# Side-chain changes in a nanobody against a cytoplasmic protein

A proline in a loop between helices marks the binding site on the target, which is known here only as a cytoplasmic protein and may be one domain of it.

Target sequence: MHVISRAPFDAATNQFPNQAVALADLYRVIKREMYATPEDMKKRFPSLDRMKYREKWWVIDIGGGHLRVMFFADFERGKIFIKHITSHAEYDRLTEYYRRNKE

Starting nanobody sequence: QVQLQESGGGLVQAGGSLRLSCAASGTDISKAWNGWYRQAPGKEREFVAAITRGGKTNYADSVKGRFTISRDNAKNTVYLQMNSLKPEDTAVYYCAVIAFYAEEDVLEAYWGQGTQVTVSS

Predicted complex (target, then binder):
């Protein structure tokens, strides 16, 4: 997939130093692999789930469930836009924010 | 090509100390995330310590106050000072570097071959 951009990963390695390897492995995998459908991506990432309050937004768990990676995906064009890389607690707050502030 | 060589492992009695070294080539460790992981037989690899690009350190709870990560940028080498060693510290220790190549789209983890640390009671 074409990943836009790396900056959220760089910031997350500083914010979550003990998850830096999991973040690097995620970046390497998604950059090198192509997913034609959400189902193809879910085979690779069983935790893949759709976000309720943002169209074409998805979430995956990494680092043994310590991190949530929220992203926009265009499977037809093979593009991923990283929106947030957060703790579980911050993910819950962001989900509530998006529920109240639908786009 | 990035290469990492660990050294300084061995057999030590409980309460003893070891200093692990990770000599890097093909990348500038001062601009990288540097870390140590360990793996005991039959267990998953676990995080031990990291030093960020900005020089901030982070430790697993099991090693806090006993282990210290540091680096010597002039020697392009990362260290793990291990004090007050316990039998449960017995593992193969791996250094890891997350390199930031000149291209902004490259973020990769590199691993050493590992060095055995054995702590006897």
């Amino acid at each position: 997939m074409h990943v836009i951009s790396r900056a959220p990963f760089d910031a997350a390695t500083n914010q979550f130093p003990n998850q830096a390897v999991a973040l690097a492995d995620l970046y390497r995998v998604i950059k090198r692999e192509m997913y034609a459908t959400p189902e193809d991506m879910k085979k690779r990432f069983p935790s893949l789930d759709r976000m309720k309050y943002r169209e074409k937004w998805w979430v995956i768990d990494i680092g043994g469930g310590h991190l949530r990676v929220m992203f926009f995906a265009d499977f037809e064009r093979g593009k991923i836009f990283i929106k947030h890389i957060t703790s579980h607690a911050e993910y819950d707050r962001l989900t509530e924010y998006y529920r109240r502030n639908k786009e | 090509q990035v290469q990492l060589q660990e050294s300084g492992g061995g057999l030590v009695q409980a309460g003893g100390s070891l200093r692990l070294s990770c000599a890097a080539s093909g990348t500038d460790i001062s601009k990288a995330w540097n870390g140590w992981y360990r793996q005991a037989p039959g267990k998953e690899r676990e995080f031990v310590a990291a030093i960020t690009r900005g020089g901030k350190t982070n430790y697993a709870d099991s090693v806090k106050g006993r282990f210290t990560i540091s680096r010597d940028n002039a020697k392009n080498t990362v260290y793990l000072q291990m004090n007050s060693l316990k039998p449960e510290d017995t593992a193969v220790y791996y250094c890891a570097v997350i390199a930031f190549y000149a291209e902004e789209d490259v973020l990769e983890a590199y691993w050493g071959q590992g060095t055995q640390v054995t702590v006897s009671s």

Numbering runs sequentially along each chain, without an antibody scheme. At the start, binder W33 in CDR1 and T52 and N58 in CDR2 surround that proline, target P17, while CDR3 lies against the helices. All structures and binding outcomes here come from computer prediction, and none from experiment.

1. Binder I98, in CDR3, rests against target A20, V21 and A24. What happens on changing I to P at position 98? The variant scores far below the parent sequence, the best design so far, and is dropped. No reliable pose emerges, so its contacts are unknown. Proline probably covers this hydrophobic patch poorly and may distort the base of the loop.

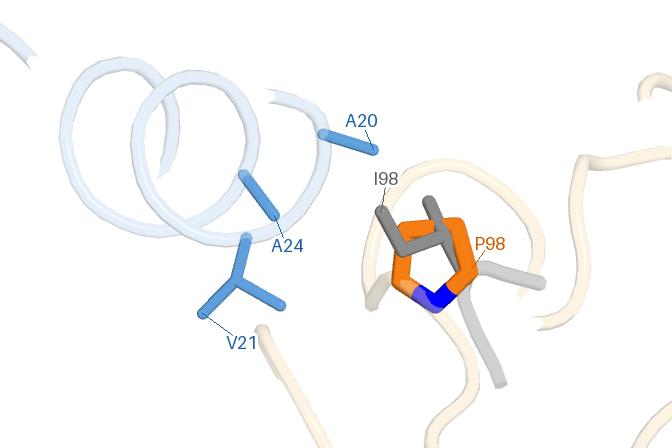
I to P at position 98 is shown beside target A20, V21 and A24, with the old side chain gray, the new one orange and target residues blue. The close-ups each come from a single predicted structure, whose polar contacts are dashed; the description keeps to bonds found in a majority of the models.

2. Binder D105, in CDR3, makes backbone hydrogen bonds with target Y27 and K31. What does D to N at position 105 do? It scores about level with the parent sequence, which stays. N105 keeps those bonds and adds a hydrogen bond to Y27, suggesting that the charge matters little in this setting.

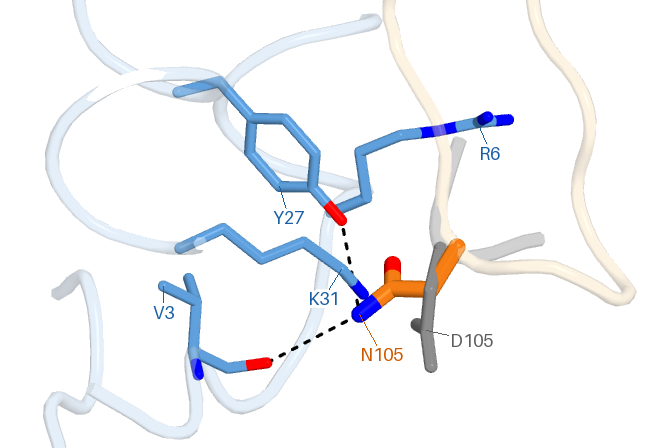
D to N at position 105 is shown with target R6, Y27 and K31.

3. Binder T52 lies against target P17. How does T to L at position 52 fare? The variant is a poorer predicted binder and is set aside. L52 meets target N14 instead, and the hydrogen bond to the P17 backbone passes from binder W33 to binder Y37. The larger side chain seems to push the nanobody into a different seating.

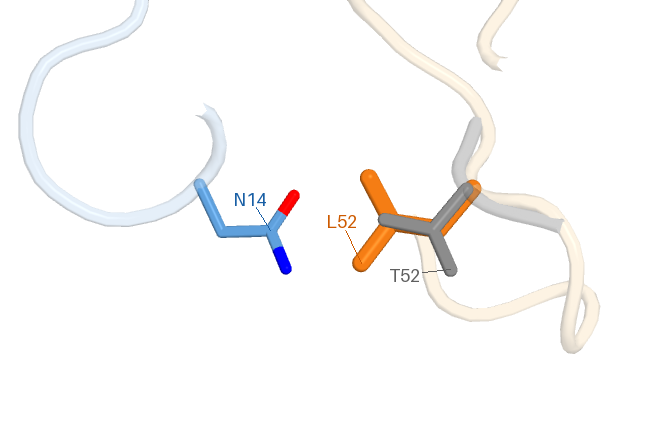
T to L at position 52 appears near target N14, with the old binder overlaid on the new pose.

4. Binder V106, in CDR3, has a backbone hydrogen bond with target R6. What follows from V to D at position 106? This variant scores above the parent sequence and replaces it. D106 keeps the bond and forms a salt bridge with target K31, while binder T52 gains a hydrogen bond to target N14. An acid plausibly suits this region, where target R28, K31 and R32 are all basic.

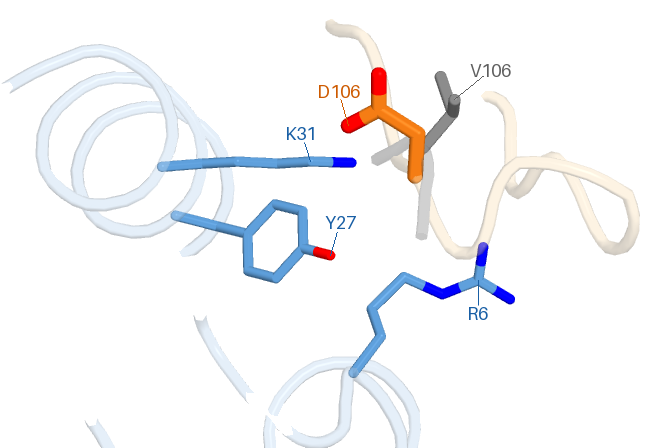
V to D at position 106 is shown with target R6, Y27 and K31.

5. Binder L107, in CDR3, now touches target R6, A24 and Y27. What is the effect of L to M at position 107? The result is a better predicted binder and becomes the parent sequence. M107 keeps these neighbours and also reaches target F9, as leucine does in the starting design. Its longer, flexible chain probably fits more easily between the aromatic rings.

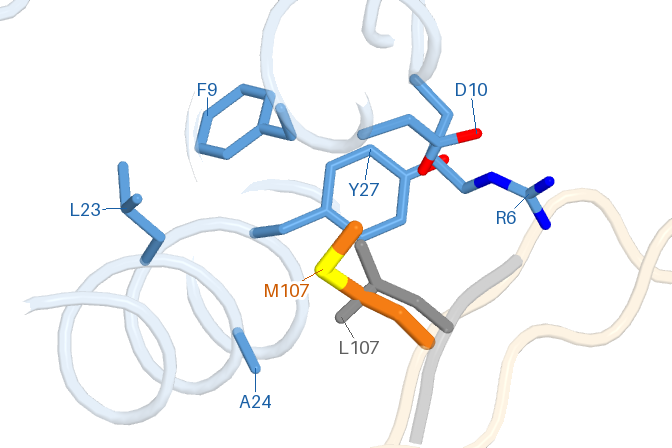
L to M at position 107 appears among target R6, F9, A24 and Y27.

6. Binder A109, in CDR3, only grazes target V21, A24 and D25. How does A to W at position 109 compare? It is expected to be a weaker binder, so alanine stays. W109 does press against target A24, D25 and R28, and the added contact does not explain the loss. One possibility is that the ring screens charged groups from water without offering them partners.

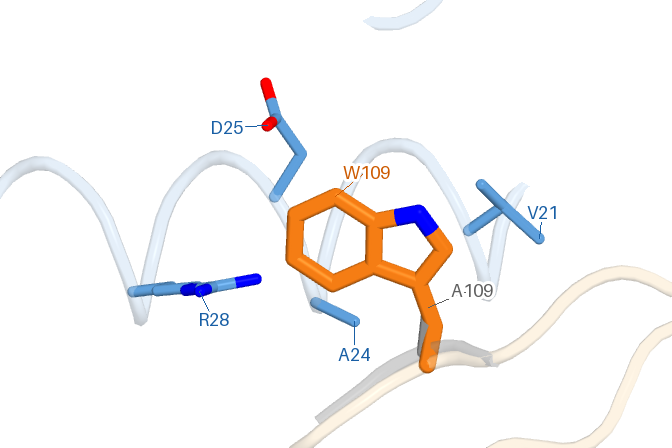
A to W at position 109 is shown with target V21, A24, D25 and R28.

7. Binder T52 now hydrogen-bonds to target N14 and touches both N14 and P17. What comes of T to Y at position 52? The variant scores far below the parent sequence and is discarded. Y52 bonds to the N14 backbone but leaves P17. Binder N58 also loses P17, and binder W33 loses its bond there and its contact with target V21. As with leucine, the likely trouble is too much bulk beside the target loop.

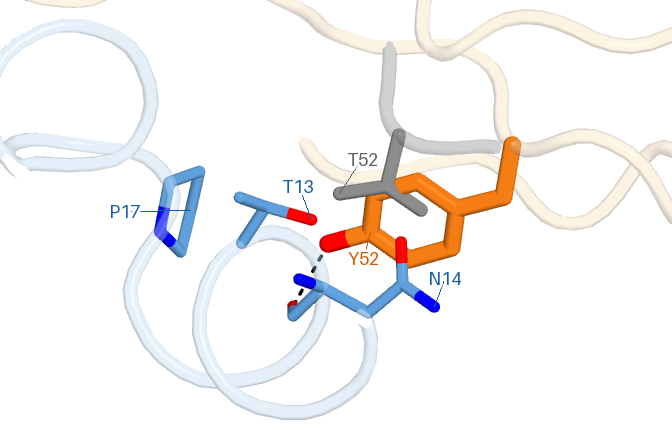
T to Y at position 52 appears beside target T13, N14 and P17.

8. Binder F100, in CDR3, lies across target R6 and D10. What does F to K at position 100 bring? It gives a much poorer predicted binder and is not kept. K100 still touches R6, but places a positive charge next to it, and binder Y101 loses its backbone hydrogen bond with that arginine. Repulsion and the loss of the ring probably both contribute.

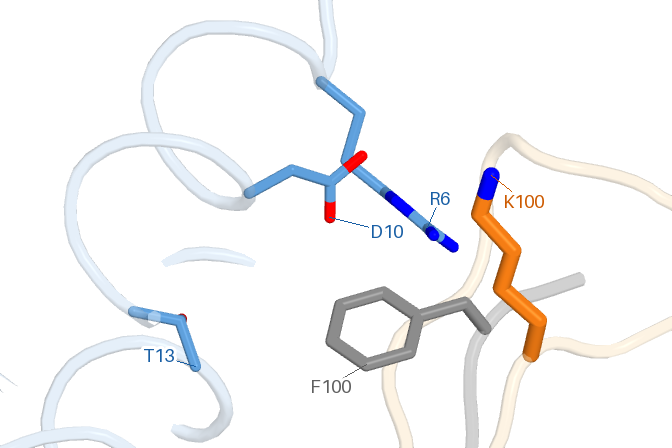
F to K at position 100 is shown with target R6, D10 and T13.

9. With binder F100 still against target R6 and D10, what about F to V at position 100? The variant scores below the parent sequence, and phenylalanine remains. V100 hardly reaches either residue, and binder Y101 and D106 lose their backbone bonds with R6, although binder D105 gains a salt bridge to it. Hydrophobic character without the ring's reach appears insufficient.

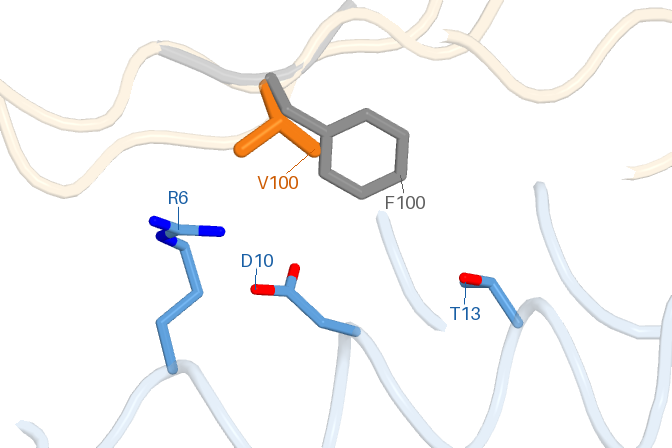
F to V at position 100 is shown with target R6, D10 and T13.

10. Binder N58, in CDR2, touches target P17. Where does N to I at position 58 leave the design? Predicted binding is about the same, and the change is not adopted. I58 contacts target N14, binder W33 moves its hydrogen bond to N14, and binder Y37 bonds to the P17 backbone. The new contacts may offset the lost ones, so a rearrangement around this loop need not be costly.

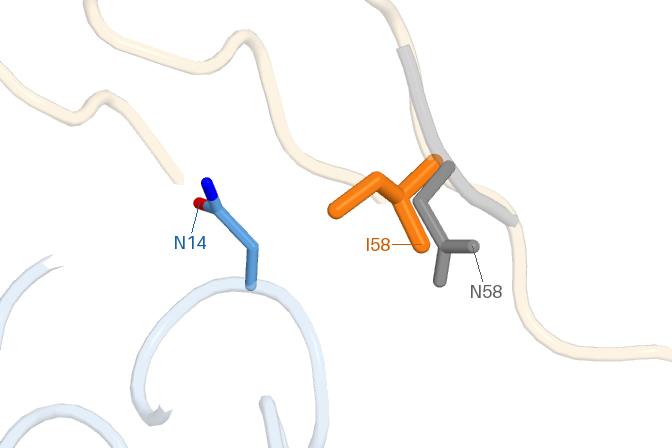
N to I at position 58 appears near target N14, with the old binder overlaid on the new pose.

11. Binder G54, in CDR2, makes a backbone hydrogen bond with target N14. How does G to Y at position 54 turn out? The variant is expected to be a stronger binder and is carried forward. Y54 lies against target D10 and N14 and hydrogen-bonds to D10, while binder R53 and K56 settle against D10 and N14 respectively. There seems to be room here for a ring, with a hydroxyl that suits the polar helix surface.

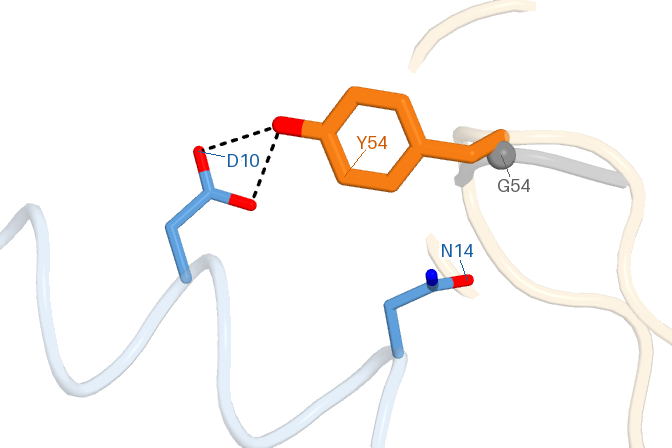
G to Y at position 54 is shown with target D10 and N14.

12. Binder R53, in CDR2, rests on target D10 and forms a salt bridge with it, but also sits near the positive target R6. What results from R to D at position 53? The variant scores far below the parent sequence, so arginine stays. D53 makes no lasting contact, and binder W33 and T52 lose their hydrogen bonds to the target. Pairing with D10 apparently outweighs any repulsion from R6, and an aspartate may itself be repelled by D10.

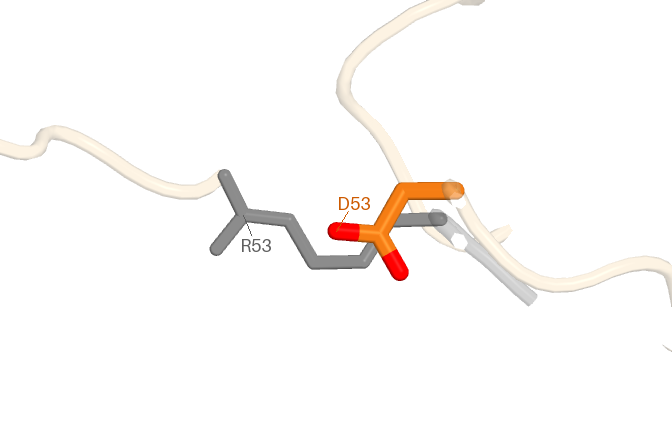
R to D at position 53 appears with the old binder overlaid on the new pose and no target residue near enough to draw.

13. With Y54 in place, binder F100 touches target R6, D10 and T13. What does F to V at position 100 do in this setting? It yields a far poorer predicted binder and is dropped. V100 again only brushes R6 and D10, and now binder R53 loses its packing against D10 and Y54 loses both packing and its hydrogen bond there. The phenyl ring may support these CDR2 contacts, which would explain the steeper fall.

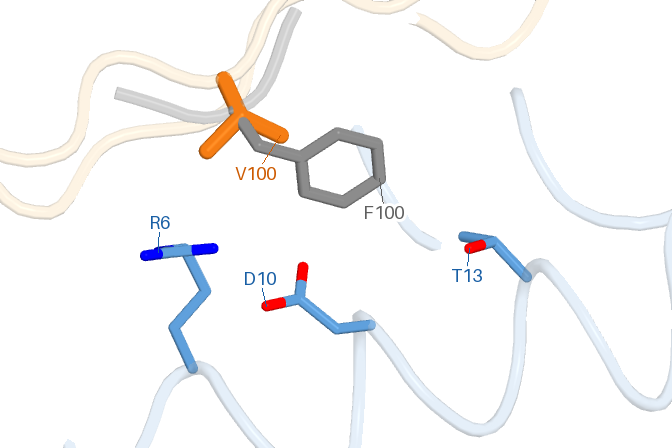
F to V at position 100 appears beside target R6, D10 and T13.

14. Starting again from binder F100 against target R6, D10 and T13, how does F to A at position 100 fare? It scores below the parent sequence and is not retained. A100 scarcely meets R6, and binder R53 loses its salt bridge with D10, again suggesting a supporting role for the ring. Binder A99 and Y101 make new contacts with R6, which may be why alanine costs less than valine in the same parent sequence.

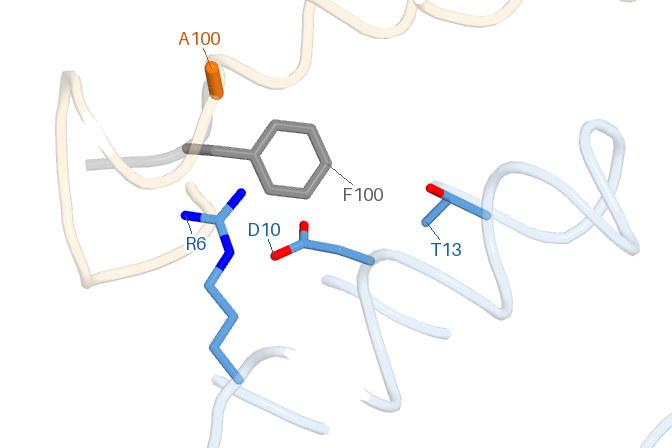
F to A at position 100 is shown with target R6, D10 and T13.

15. Binder A102, in CDR3, has only glancing contact with target R6. What happens with A to E at position 102? The variant scores about the same as the parent sequence, which is kept. E102 forms a salt bridge with R6, and the contacts do not show why this brings no gain. The attraction may simply be balanced by the cost of shedding water.

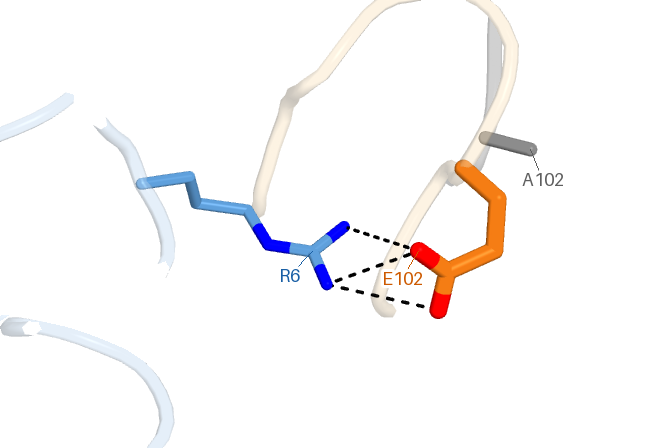
A to E at position 102 is shown with target R6.

16. Binder W33 hydrogen-bonds to the backbone of target P17 and leans on target A20 and V21. What is the effect of W to Y at position 33? The variant is a comparable predicted binder, and tryptophan stays. Y33 keeps the hydrogen bond and lies against P17 and A20, while binder F47 gains contact with P17. Either aromatic side chain, each with a hydrogen-bond donor, seems able to fill the role.

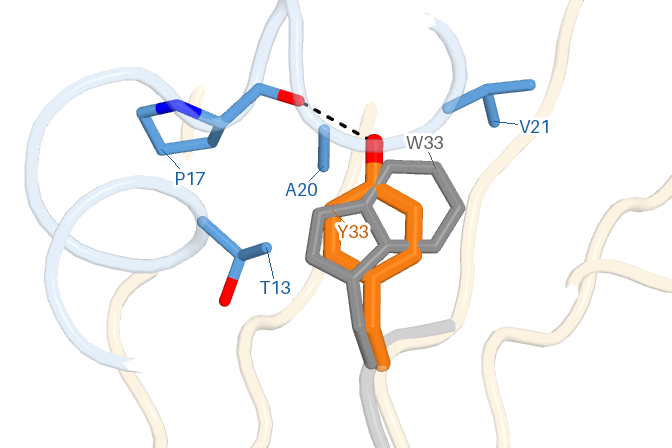
W to Y at position 33 appears among target T13, P17, A20 and V21.

The best design is variant 11, which combines V to D at position 106, L to M at position 107 and G to Y at position 54. It scores far above the starting nanobody, and its interface is predicted with confidence.

Final sequence: QVQLQESGGGLVQAGGSLRLSCAASGTDISKAWNGWYRQAPGKEREFVAAITRYGKTNYADSVKGRFTISRDNAKNTVYLQMNSLKPEDTAVYYCAVIAFYAEEDDMEAYWGQGTQVTVSS

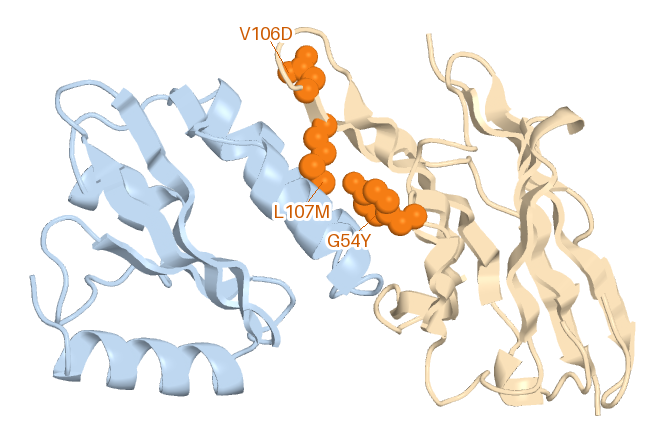
The whole final complex is shown with the target pale blue, the binder pale orange and the side chains that differ from the start as orange spheres.

Against this target, the predictions favor hydrophobic side chains on the helices, with matched polar groups around them. Binder I98 covers target A20, V21 and A24, helped at V21 by framework Y37 and W111, and a flexible methionine at binder position 107 reaches target F9 and Y27. Around target D10, the preferred binder residues are phenylalanine at 100, arginine at 53 and tyrosine at 54. An acid at binder position 106 complements the basic stretch around target K31. Beside target P17, the predictions favor a small residue such as threonine at binder position 52 and accept tryptophan or tyrosine at 33.

They disfavor proline at binder position 98, bulk at 52 or 109, an acid at 53, and small or positive side chains at 100. The changes tried at 58, 102 and 105 make little difference, even where they add a hydrogen bond or salt bridge, so a new contact alone is no assurance of stronger predicted binding.